A phenylalanine on a helix of the target, ringed by hydrophobic side chains from the binder, lay at the heart of this site. The target was a protein adenylyltransferase from Methanocorpusculaceae, or possibly one domain of it, and the binder was a 119-residue nanobody. Every structure and effect on binding described here was a computed prediction, plausible but never measured.

Target sequence: MSIRQTVLETLEHEYPYLQERFGLVQLRLFGSVSRGEDSEESDIDLLYIFKPEYETYQNLFALHEYLTELFGRKVDLVSEEWSGERFLSVVLQDAVTCSAGGMA

Starting nanobody: QVQLVESGGGLVQAGGSLRLSCAASGYTSSIGAYGWYRQAPGKERELVAGIDRDTGKTYYADSVKGRFTISRDNAKNTVYLQMNSLKPEDTAVYYCAAIALGDIISFYWGQGTQVTVSS

The predicted pose of the binder on its target:
Amino acid sequence: MSIRQTVLETLEHEYPYLQERFGLVQLRLFGSVSRGEDSEESDIDLLYIFKPEYETYQNLFALHEYLTELFGRKVDLVSEEWSGERFLSVVLQDAVTCSAGGMA
Amino acid sequence: QVQLVESGGGLVQAGGSLRLSCAASGYTSSIGAYGWYRQAPGKERELVAGIDRDTGKTYYADSVKGRFTISRDNAKNTVYLQMNSLKPEDTAVYYCAAIALGDIISFYWGQGTQVTVSS
Repeated sequence: MSIRQTVLETLEHEYPYLQERFGLVQLRLFGSVSRGEDSEESDIDLLYIFKPEYETYQNLFALHEYLTELFGRKVDLVSEEWSGERFLSVVLQDAVTCSAGGMA
Repeated sequence: QVQLVESGGGLVQAGGSLRLSCAASGYTSSIGAYGWYRQAPGKERELVAGIDRDTGKTYYADSVKGRFTISRDNAKNTVYLQMNSLKPEDTAVYYCAAIALGDIISFYWGQGTQVTVSS
């Protein structure tokens, strides 16, 4: 049973807060959950970009803790800025991007 | 994979001190930062102190500034939390944490150590 819809609805509701509190420029769901191929043991995979002044280990600890608590399961964070272009071109095909007006 | 093992917790009277230690093992070269978290009963887990492994830059929650000191010994792969002027409000399970850098940013946690501050 996929958690895809639940995760998307939660991200849509939470994204304005996440953006304000953690200084996110971008947050995208990718991986098995984004494709609806997840199991009960699947991690939630997220690509992130922070505003420059939010690029700190303190903020990264805080974001990870918040998201883990929010979803009640393990969250994997991947820096979009540190990812290679080939990796991004593959994962972005199925990724769902957060925005103020919803998920796309 | 990184493993973290805490020690040094216990019972102490208000105004007293404790020193927590956390030994890291495994793929420790990937560690970018250490943190100490605490969770009191009925409360959310909170980041108490953090330290950049390479630069030694520190962070402290306002509630512990001036009383707690985080430090690390990279040769021993160990992080410490010196806790002075302890208050009953500091009673919690304290967790060592680490951020390991890689394609996926990995977060590791110790088992926790109980700190109890009696009045």

Numbering ran sequentially along each chain, without an antibody scheme. The phenylalanine, target F61, met binder Y37 and L47 from the framework and A97, I99 and F107 from CDR3. Nearby, target Y57 lay against binder A33, D52, I99 and L101. CDR3 also reached a strand, where binder I105 formed a backbone-to-backbone hydrogen bond with target L77. Each trial altered the best design so far, called the incumbent.

## Trial 1: I105L

For this binder, I105L was predicted to hinder binding. Leucine kept the contacts with target Y48 and L60 and the backbone bond to L77, and added packing against L77. Elsewhere, binder L101 left target Y57, and binder E44 no longer sat near the like charge of target E69. Isoleucine's beta branch may have suited the strand pairing better, and I105 stayed.

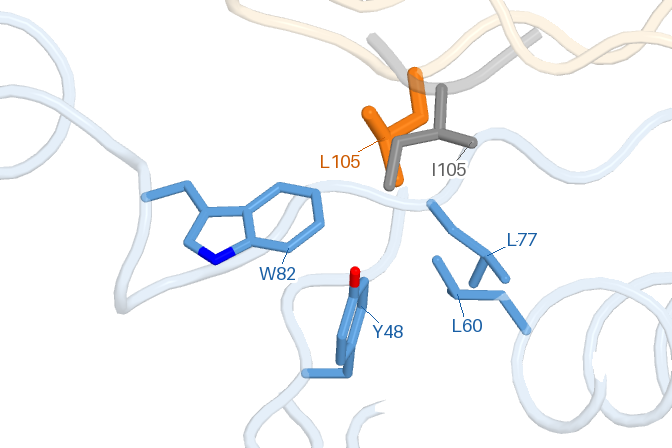
Binder I105L, with the old side chain in gray, the new one in orange, and target Y48, L60, L77 and W82 in blue. Only one of the repeated predictions is pictured each time, with dashes for its possible hydrogen bonds; the description keeps to bonds found in a majority of the models.

## Trial 2: I99W+I105Y+F107H

The computed verdict on I99W+I105Y+F107H was strongly detrimental. The original residues all touched target L60, and between them covered Y48, Y57, F61, H64 and L77. The variant could not be placed reliably on the target and was dropped. Added bulk and polarity may have spoiled a close hydrophobic fit, though no single replacement could be blamed.

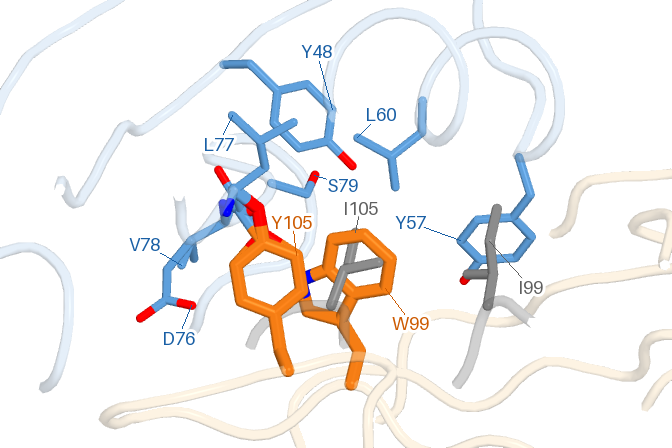
Binder I105Y and I99W with target Y48, Y57, L60 and the strand from D76 to S79.

## Trial 3: A33M+I104L

According to the structural model, A33M+I104L greatly decreased binding. In the incumbent, binder A33 rested on target Y57 and binder I104 on target D76. The variant's position was too uncertain to yield contacts, so crowding by methionine was only a possibility. Neither replacement was kept.

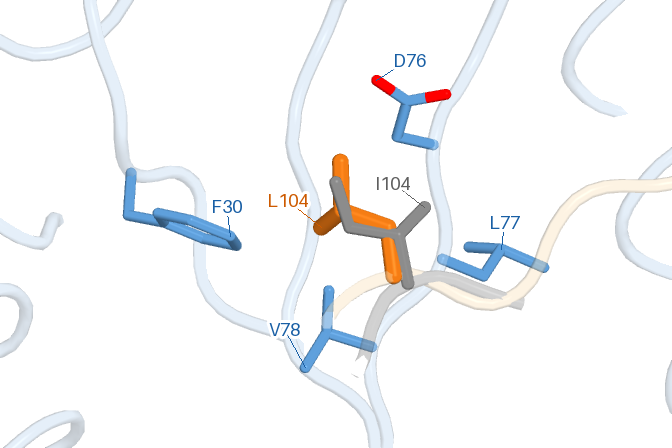
Binder I104L beside target F30, D76, L77 and V78.

## Trial 4: G32F

In this nanobody, G32F was expected to hinder binding severely. The CDR1 glycine had only grazed target Y57, and with phenylalanine there the model found no dependable arrangement of the complex. The contacts did not explain the loss, and the incumbent stood.

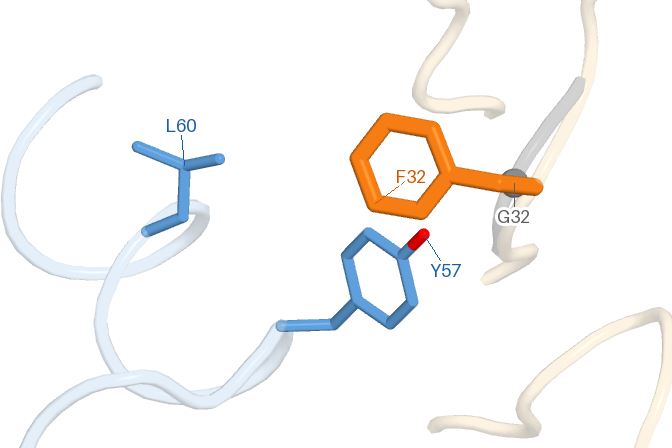
Binder G32F, overlaid on the earlier design's pose, near target Y57 and L60.

## Trial 5: G32F+A33M+I105Y

The G32F+A33M+I105Y variant was assessed as highly detrimental to predicted binding. It enlarged the small binder residues next to target Y57, along with the residue that paired with target L77, and gave no trustworthy complex. G32F had been damaging alone, so discarding this variant taught little about the other replacements.

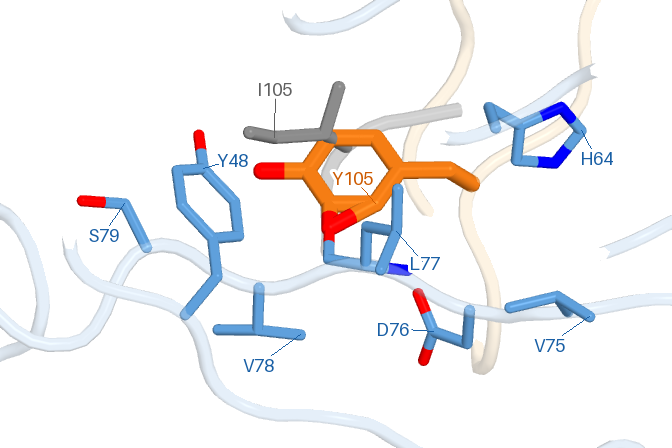
Binder I105Y among target Y48, H64 and V75 through S79.

## Trial 6: Y34W+I105T+F107Y

In the model, Y34W+I105T+F107Y sharply reduced binding. Binder Y34 had only brushed target F61, whereas binder I105 and F107 both lay against target L60. Threonine and tyrosine would have brought hydroxyl groups to a largely nonpolar surface, which is costly without hydrogen-bond partners. The placement was too uncertain to confirm this, and the variant was set aside.

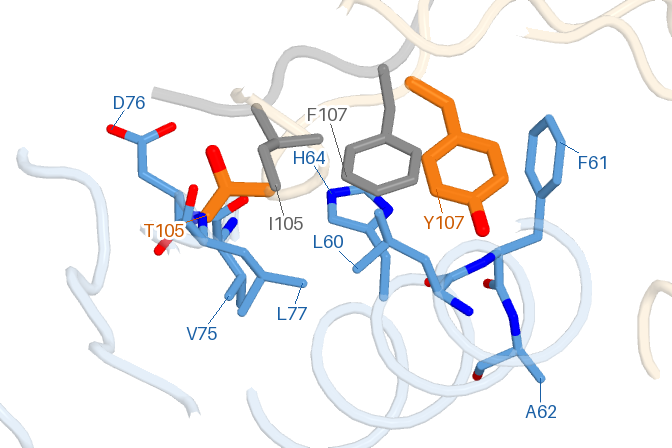
Binder F107Y and I105T, overlaid on the earlier design's pose, with target L60, F61, H64 and L77.

## Trial 7: I104H+I105M

For this binder, I104H+I105M was predicted to hinder binding badly. The isoleucines had followed the target strand at D76 and L77, and no convincing complex emerged without them. Losing adjacent beta-branched residues may have loosened this stretch of CDR3. The incumbent was retained.

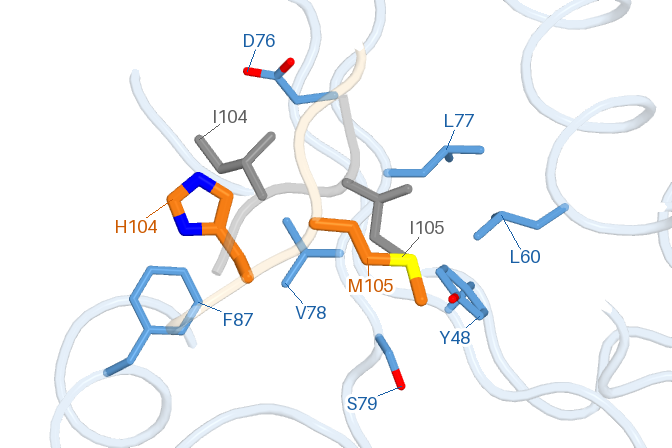
Binder I104H and I105M with target Y48, L60, D76 through S79, and F87.

## Trial 8: G35M+I105V

The predicted verdict on G35M+I105V was detrimental. Methionine packed against target F61, which glycine had hardly reached, and binder W109 joined it there. Valine kept target L60 and the backbone bond and added packing with L77, but lost Y48. Binder I99 also came away from target L60. The shorter valine may have been costly, but the effects could not be separated, and neither replacement went forward.

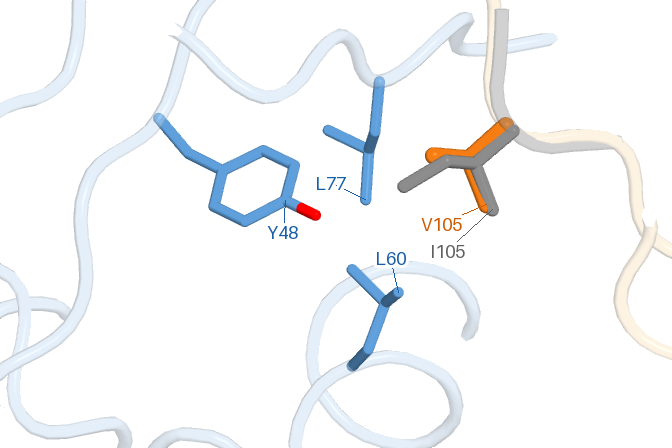
Binder I105V beside target Y48, L60 and L77.

## Trial 9: A33L+I104L+F107Y

According to the model, A33L+I104L+F107Y decreased binding steeply. It altered residues that had rested on target Y57, D76 and the patch around F61, and left the binder's position unresolved. Both I104L and F107Y had appeared in earlier poor combinations, but never alone, so the cause stayed open. The starting design remained the incumbent.

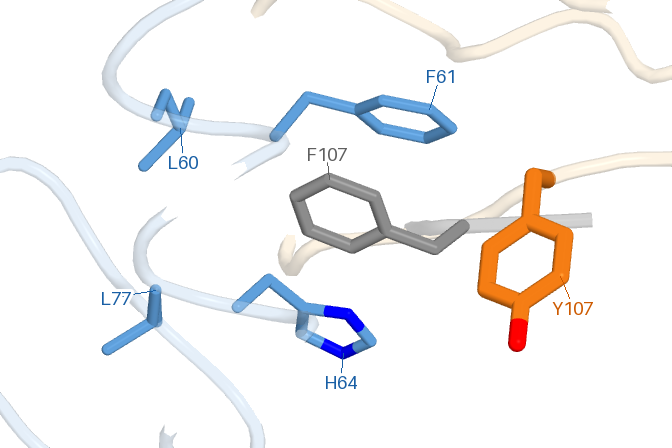
Binder F107Y with target L60, F61, H64 and L77.

## Trial 10: G32Y+K57D+D103N

For this nanobody, G32Y+K57D+D103N was predicted to help binding. Where glycine had made only glancing contact, binder Y32 packed against target Y57 and L60 and hydrogen-bonded to the Y57 backbone. In CDR2, the backbone of binder D57 bonded to target Y57, whereas the lysine had made no consistent contact. The backbones of binder G50, I51 and Y59 gained bonds to the same tyrosine, while binder L101 left it. Binder N103, like the aspartate before it, only skimmed target V78.

The contrast with G32F suggested that the hydroxyl of Y32 mattered, although the accompanying replacements prevented a clean comparison. All three entered the incumbent.

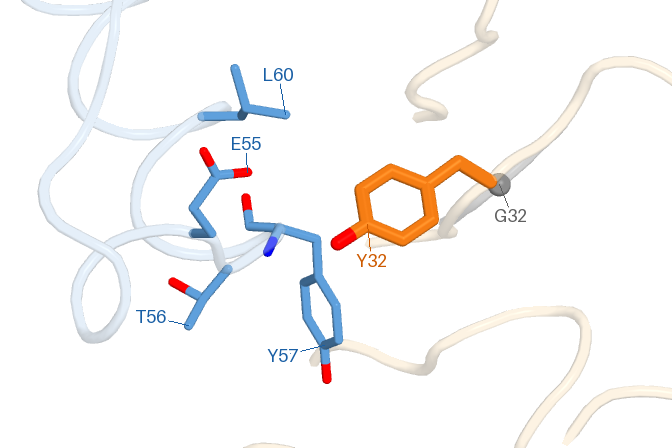
Binder G32Y next to target E55, T56, Y57 and L60.

## Trial 11: F107L

The computed verdict on F107L was severely detrimental. The binder's phenyl ring had spanned target L60, F61, H64 and L77, and leucine gave no reliable complex. Hydrophobicity alone was apparently insufficient here, so F107 stayed.

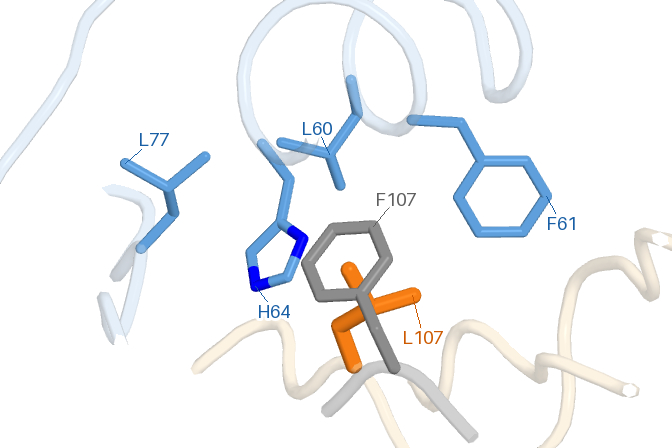
Binder F107L facing target L60, F61, H64 and L77.

## Trial 12: F107I

In the structural model, F107I greatly weakened binding. Moving the branch closer to the backbone did not replace the ring's contacts, and the binder again could not be placed with confidence. A broad, flat side chain seemed necessary to bridge the target's helix and strand. The incumbent was unchanged.

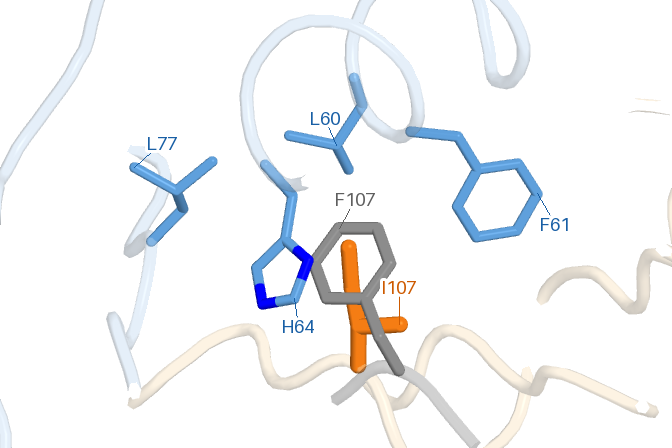
Binder F107I amid target L60, F61, H64 and L77.

## Trial 13: G50D+F107K

For this binder, G50D+F107K was expected to hinder binding heavily. Aspartate added a charged side chain where the backbone of binder G50 had bonded to target Y57, and lysine brought a charge to the patch around target L60 and F61. No credible complex resulted, and the variant was dropped. Losing F107 could have sufficed, leaving the effect of G50D unknown.

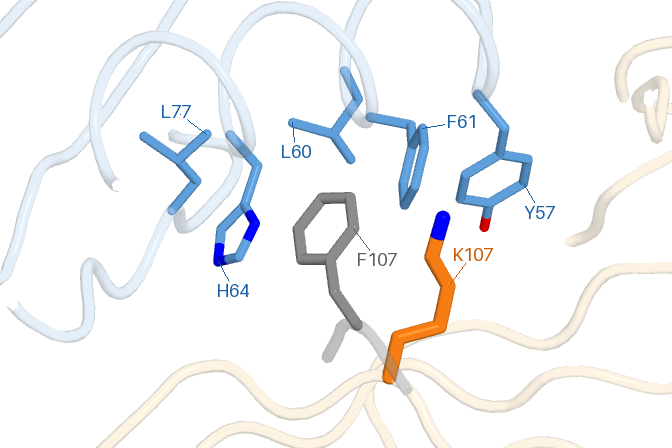
Binder F107K with target Y57, L60, F61, H64 and L77.

## Trial 14: I104P

The I104P variant was judged beneficial to predicted binding. Proline rested on target D76 as isoleucine had. Its neighbors shifted: binder N103 settled against target V78, while binder I105 lost some packing with target L77 but kept its backbone bond. Proline restricts backbone rotation and may have held CDR3 in a shape suited to the strand. It was carried forward.

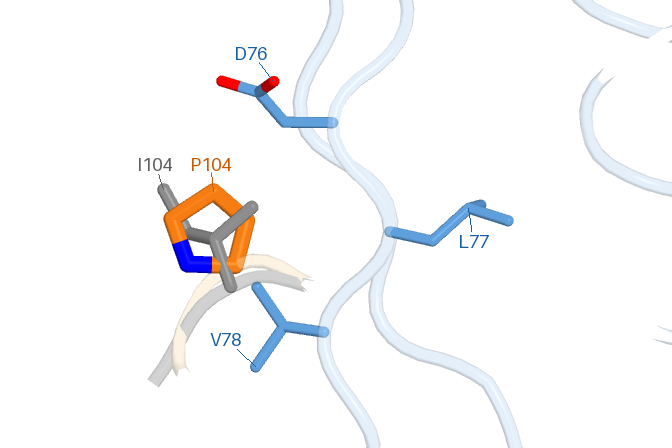
Binder I104P alongside target D76, L77 and V78.

## Trial 15: Y32G

According to the model, Y32G decreased binding by a wide margin. Glycine gave up both the packing against target Y57 and the bond to its backbone, and binder G50, I51 and D57 lost their bonds to that residue too. A salt bridge from binder R45 to target E65 and the return of binder L101 to target Y57 did not compensate. This reversal isolated the value of Y32, which was retained, and suggested that it helped seat the target tyrosine against CDR2.

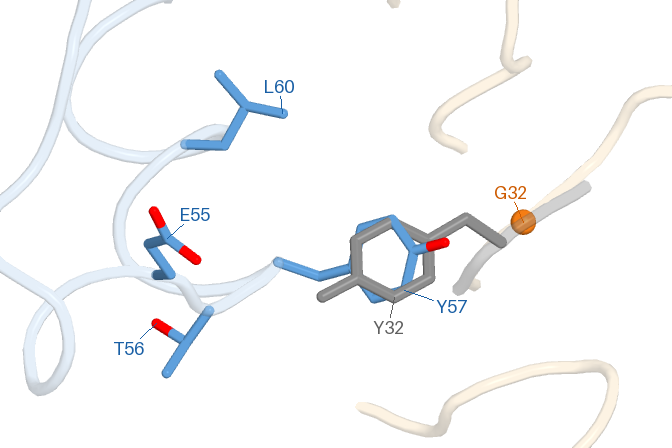
Binder Y32G near target E55, T56, Y57 and L60.

## Trial 16: G35I+S106D

In this nanobody, G35I+S106D was predicted to help binding. Isoleucine reached both target Y57 and F61, where glycine had scarcely met F61. Binder position 106 made no lasting contact before or after. Binder R45 gained a salt bridge with target E65, binder W109 met target H64, and packing against target L77 passed from binder F107 to I105. Filling space beside the aromatic rings was the likelier explanation, but an indirect effect of S106D could not be excluded. Both were kept.

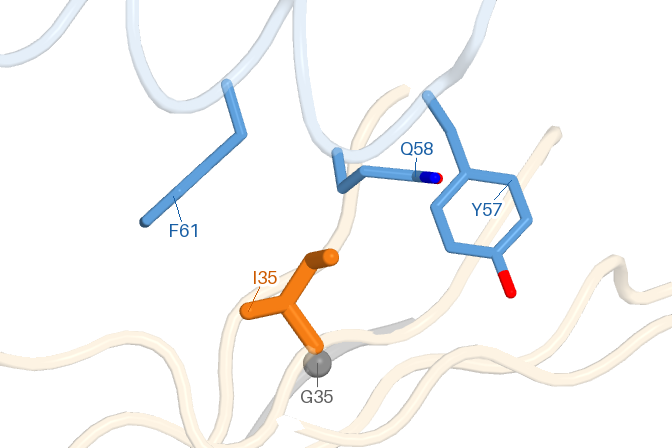
Binder G35I with target Y57, Q58 and F61.

## Trial 17: I35L+D52G

The computed verdict on I35L+D52G was beneficial. Leucine kept target Y57 and F61 and added Q58, while glycine largely gave up the aspartate's contact with target Y57. Binder I99, I105 and F107 regained packing with target L60, Y48 and L77, respectively. The previous trial's gains at binder R45, I105 and W109 disappeared, so the salt bridge seemed dispensable. Leucine may have fitted better, or removing a carboxylate may have eased burial of the target tyrosine. Both replacements were adopted.

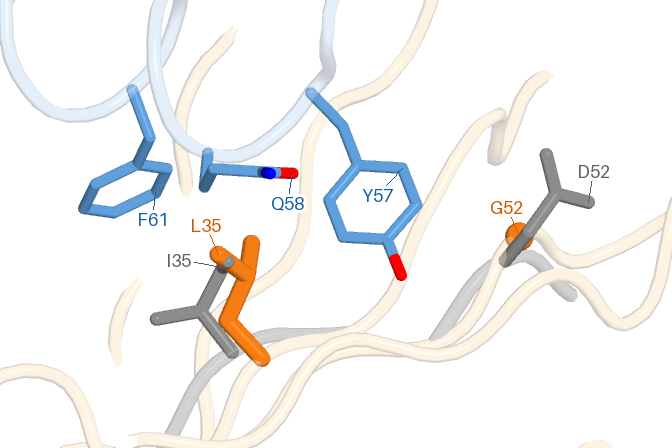
Binder I35L and D52G around target Y57, Q58 and F61.

## The resulting design

The best design overall carried G32Y+G35L+D52G+K57D+D103N+I104P+S106D. It was predicted to bind far better than the starting nanobody, and its interface was modelled with confidence.

Final nanobody: QVQLVESGGGLVQAGGSLRLSCAASGYTSSIYAYLWYRQAPGKERELVAGIGRDTGDTYYADSVKGRFTISRDNAKNTVYLQMNSLKPEDTAVYYCAAIALGNPIDFYWGQGTQVTVSS

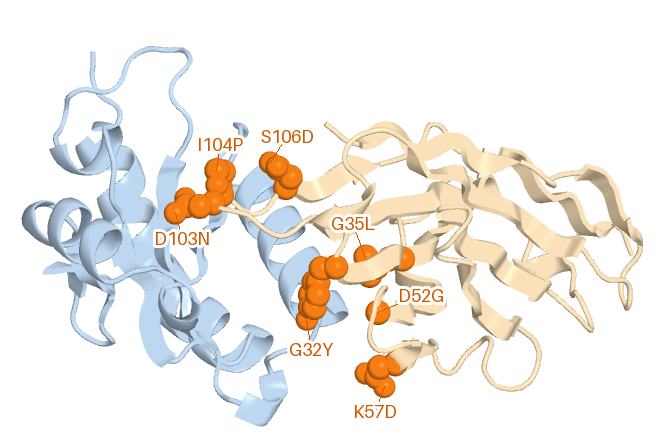
The whole final complex, with the target in pale blue, the binder in pale orange and side chains that differ from the start as orange spheres.

## What the predictions favored

The predictions favored a binder that enclosed target Y57 and F61 while pairing with the strand at L77. Around target Y57, that meant tyrosine at binder position 32, offering both a ring and a hydrogen bond, with backbone bonds from binder positions 50, 51, 57 and 59. Around target F61, it meant hydrophobic cover from binder Y37, A97, I99 and especially F107. A branched aliphatic residue at binder position 35 reached both target rings, and leucine paired with glycine at 52 did best. Along the strand, the preferred binder residues were proline at 104 and isoleucine at 105.

The clearest things to avoid in the binder, each tested alone, were glycine or phenylalanine at 32, leucine at 105, and leucine or isoleucine at 107. Larger residues at 33, tryptophan at 34 or 99, aspartate at 50, and the other replacements at 104, 105 and 107 appeared only in unfavorable combinations, so the predicted case against each was weaker.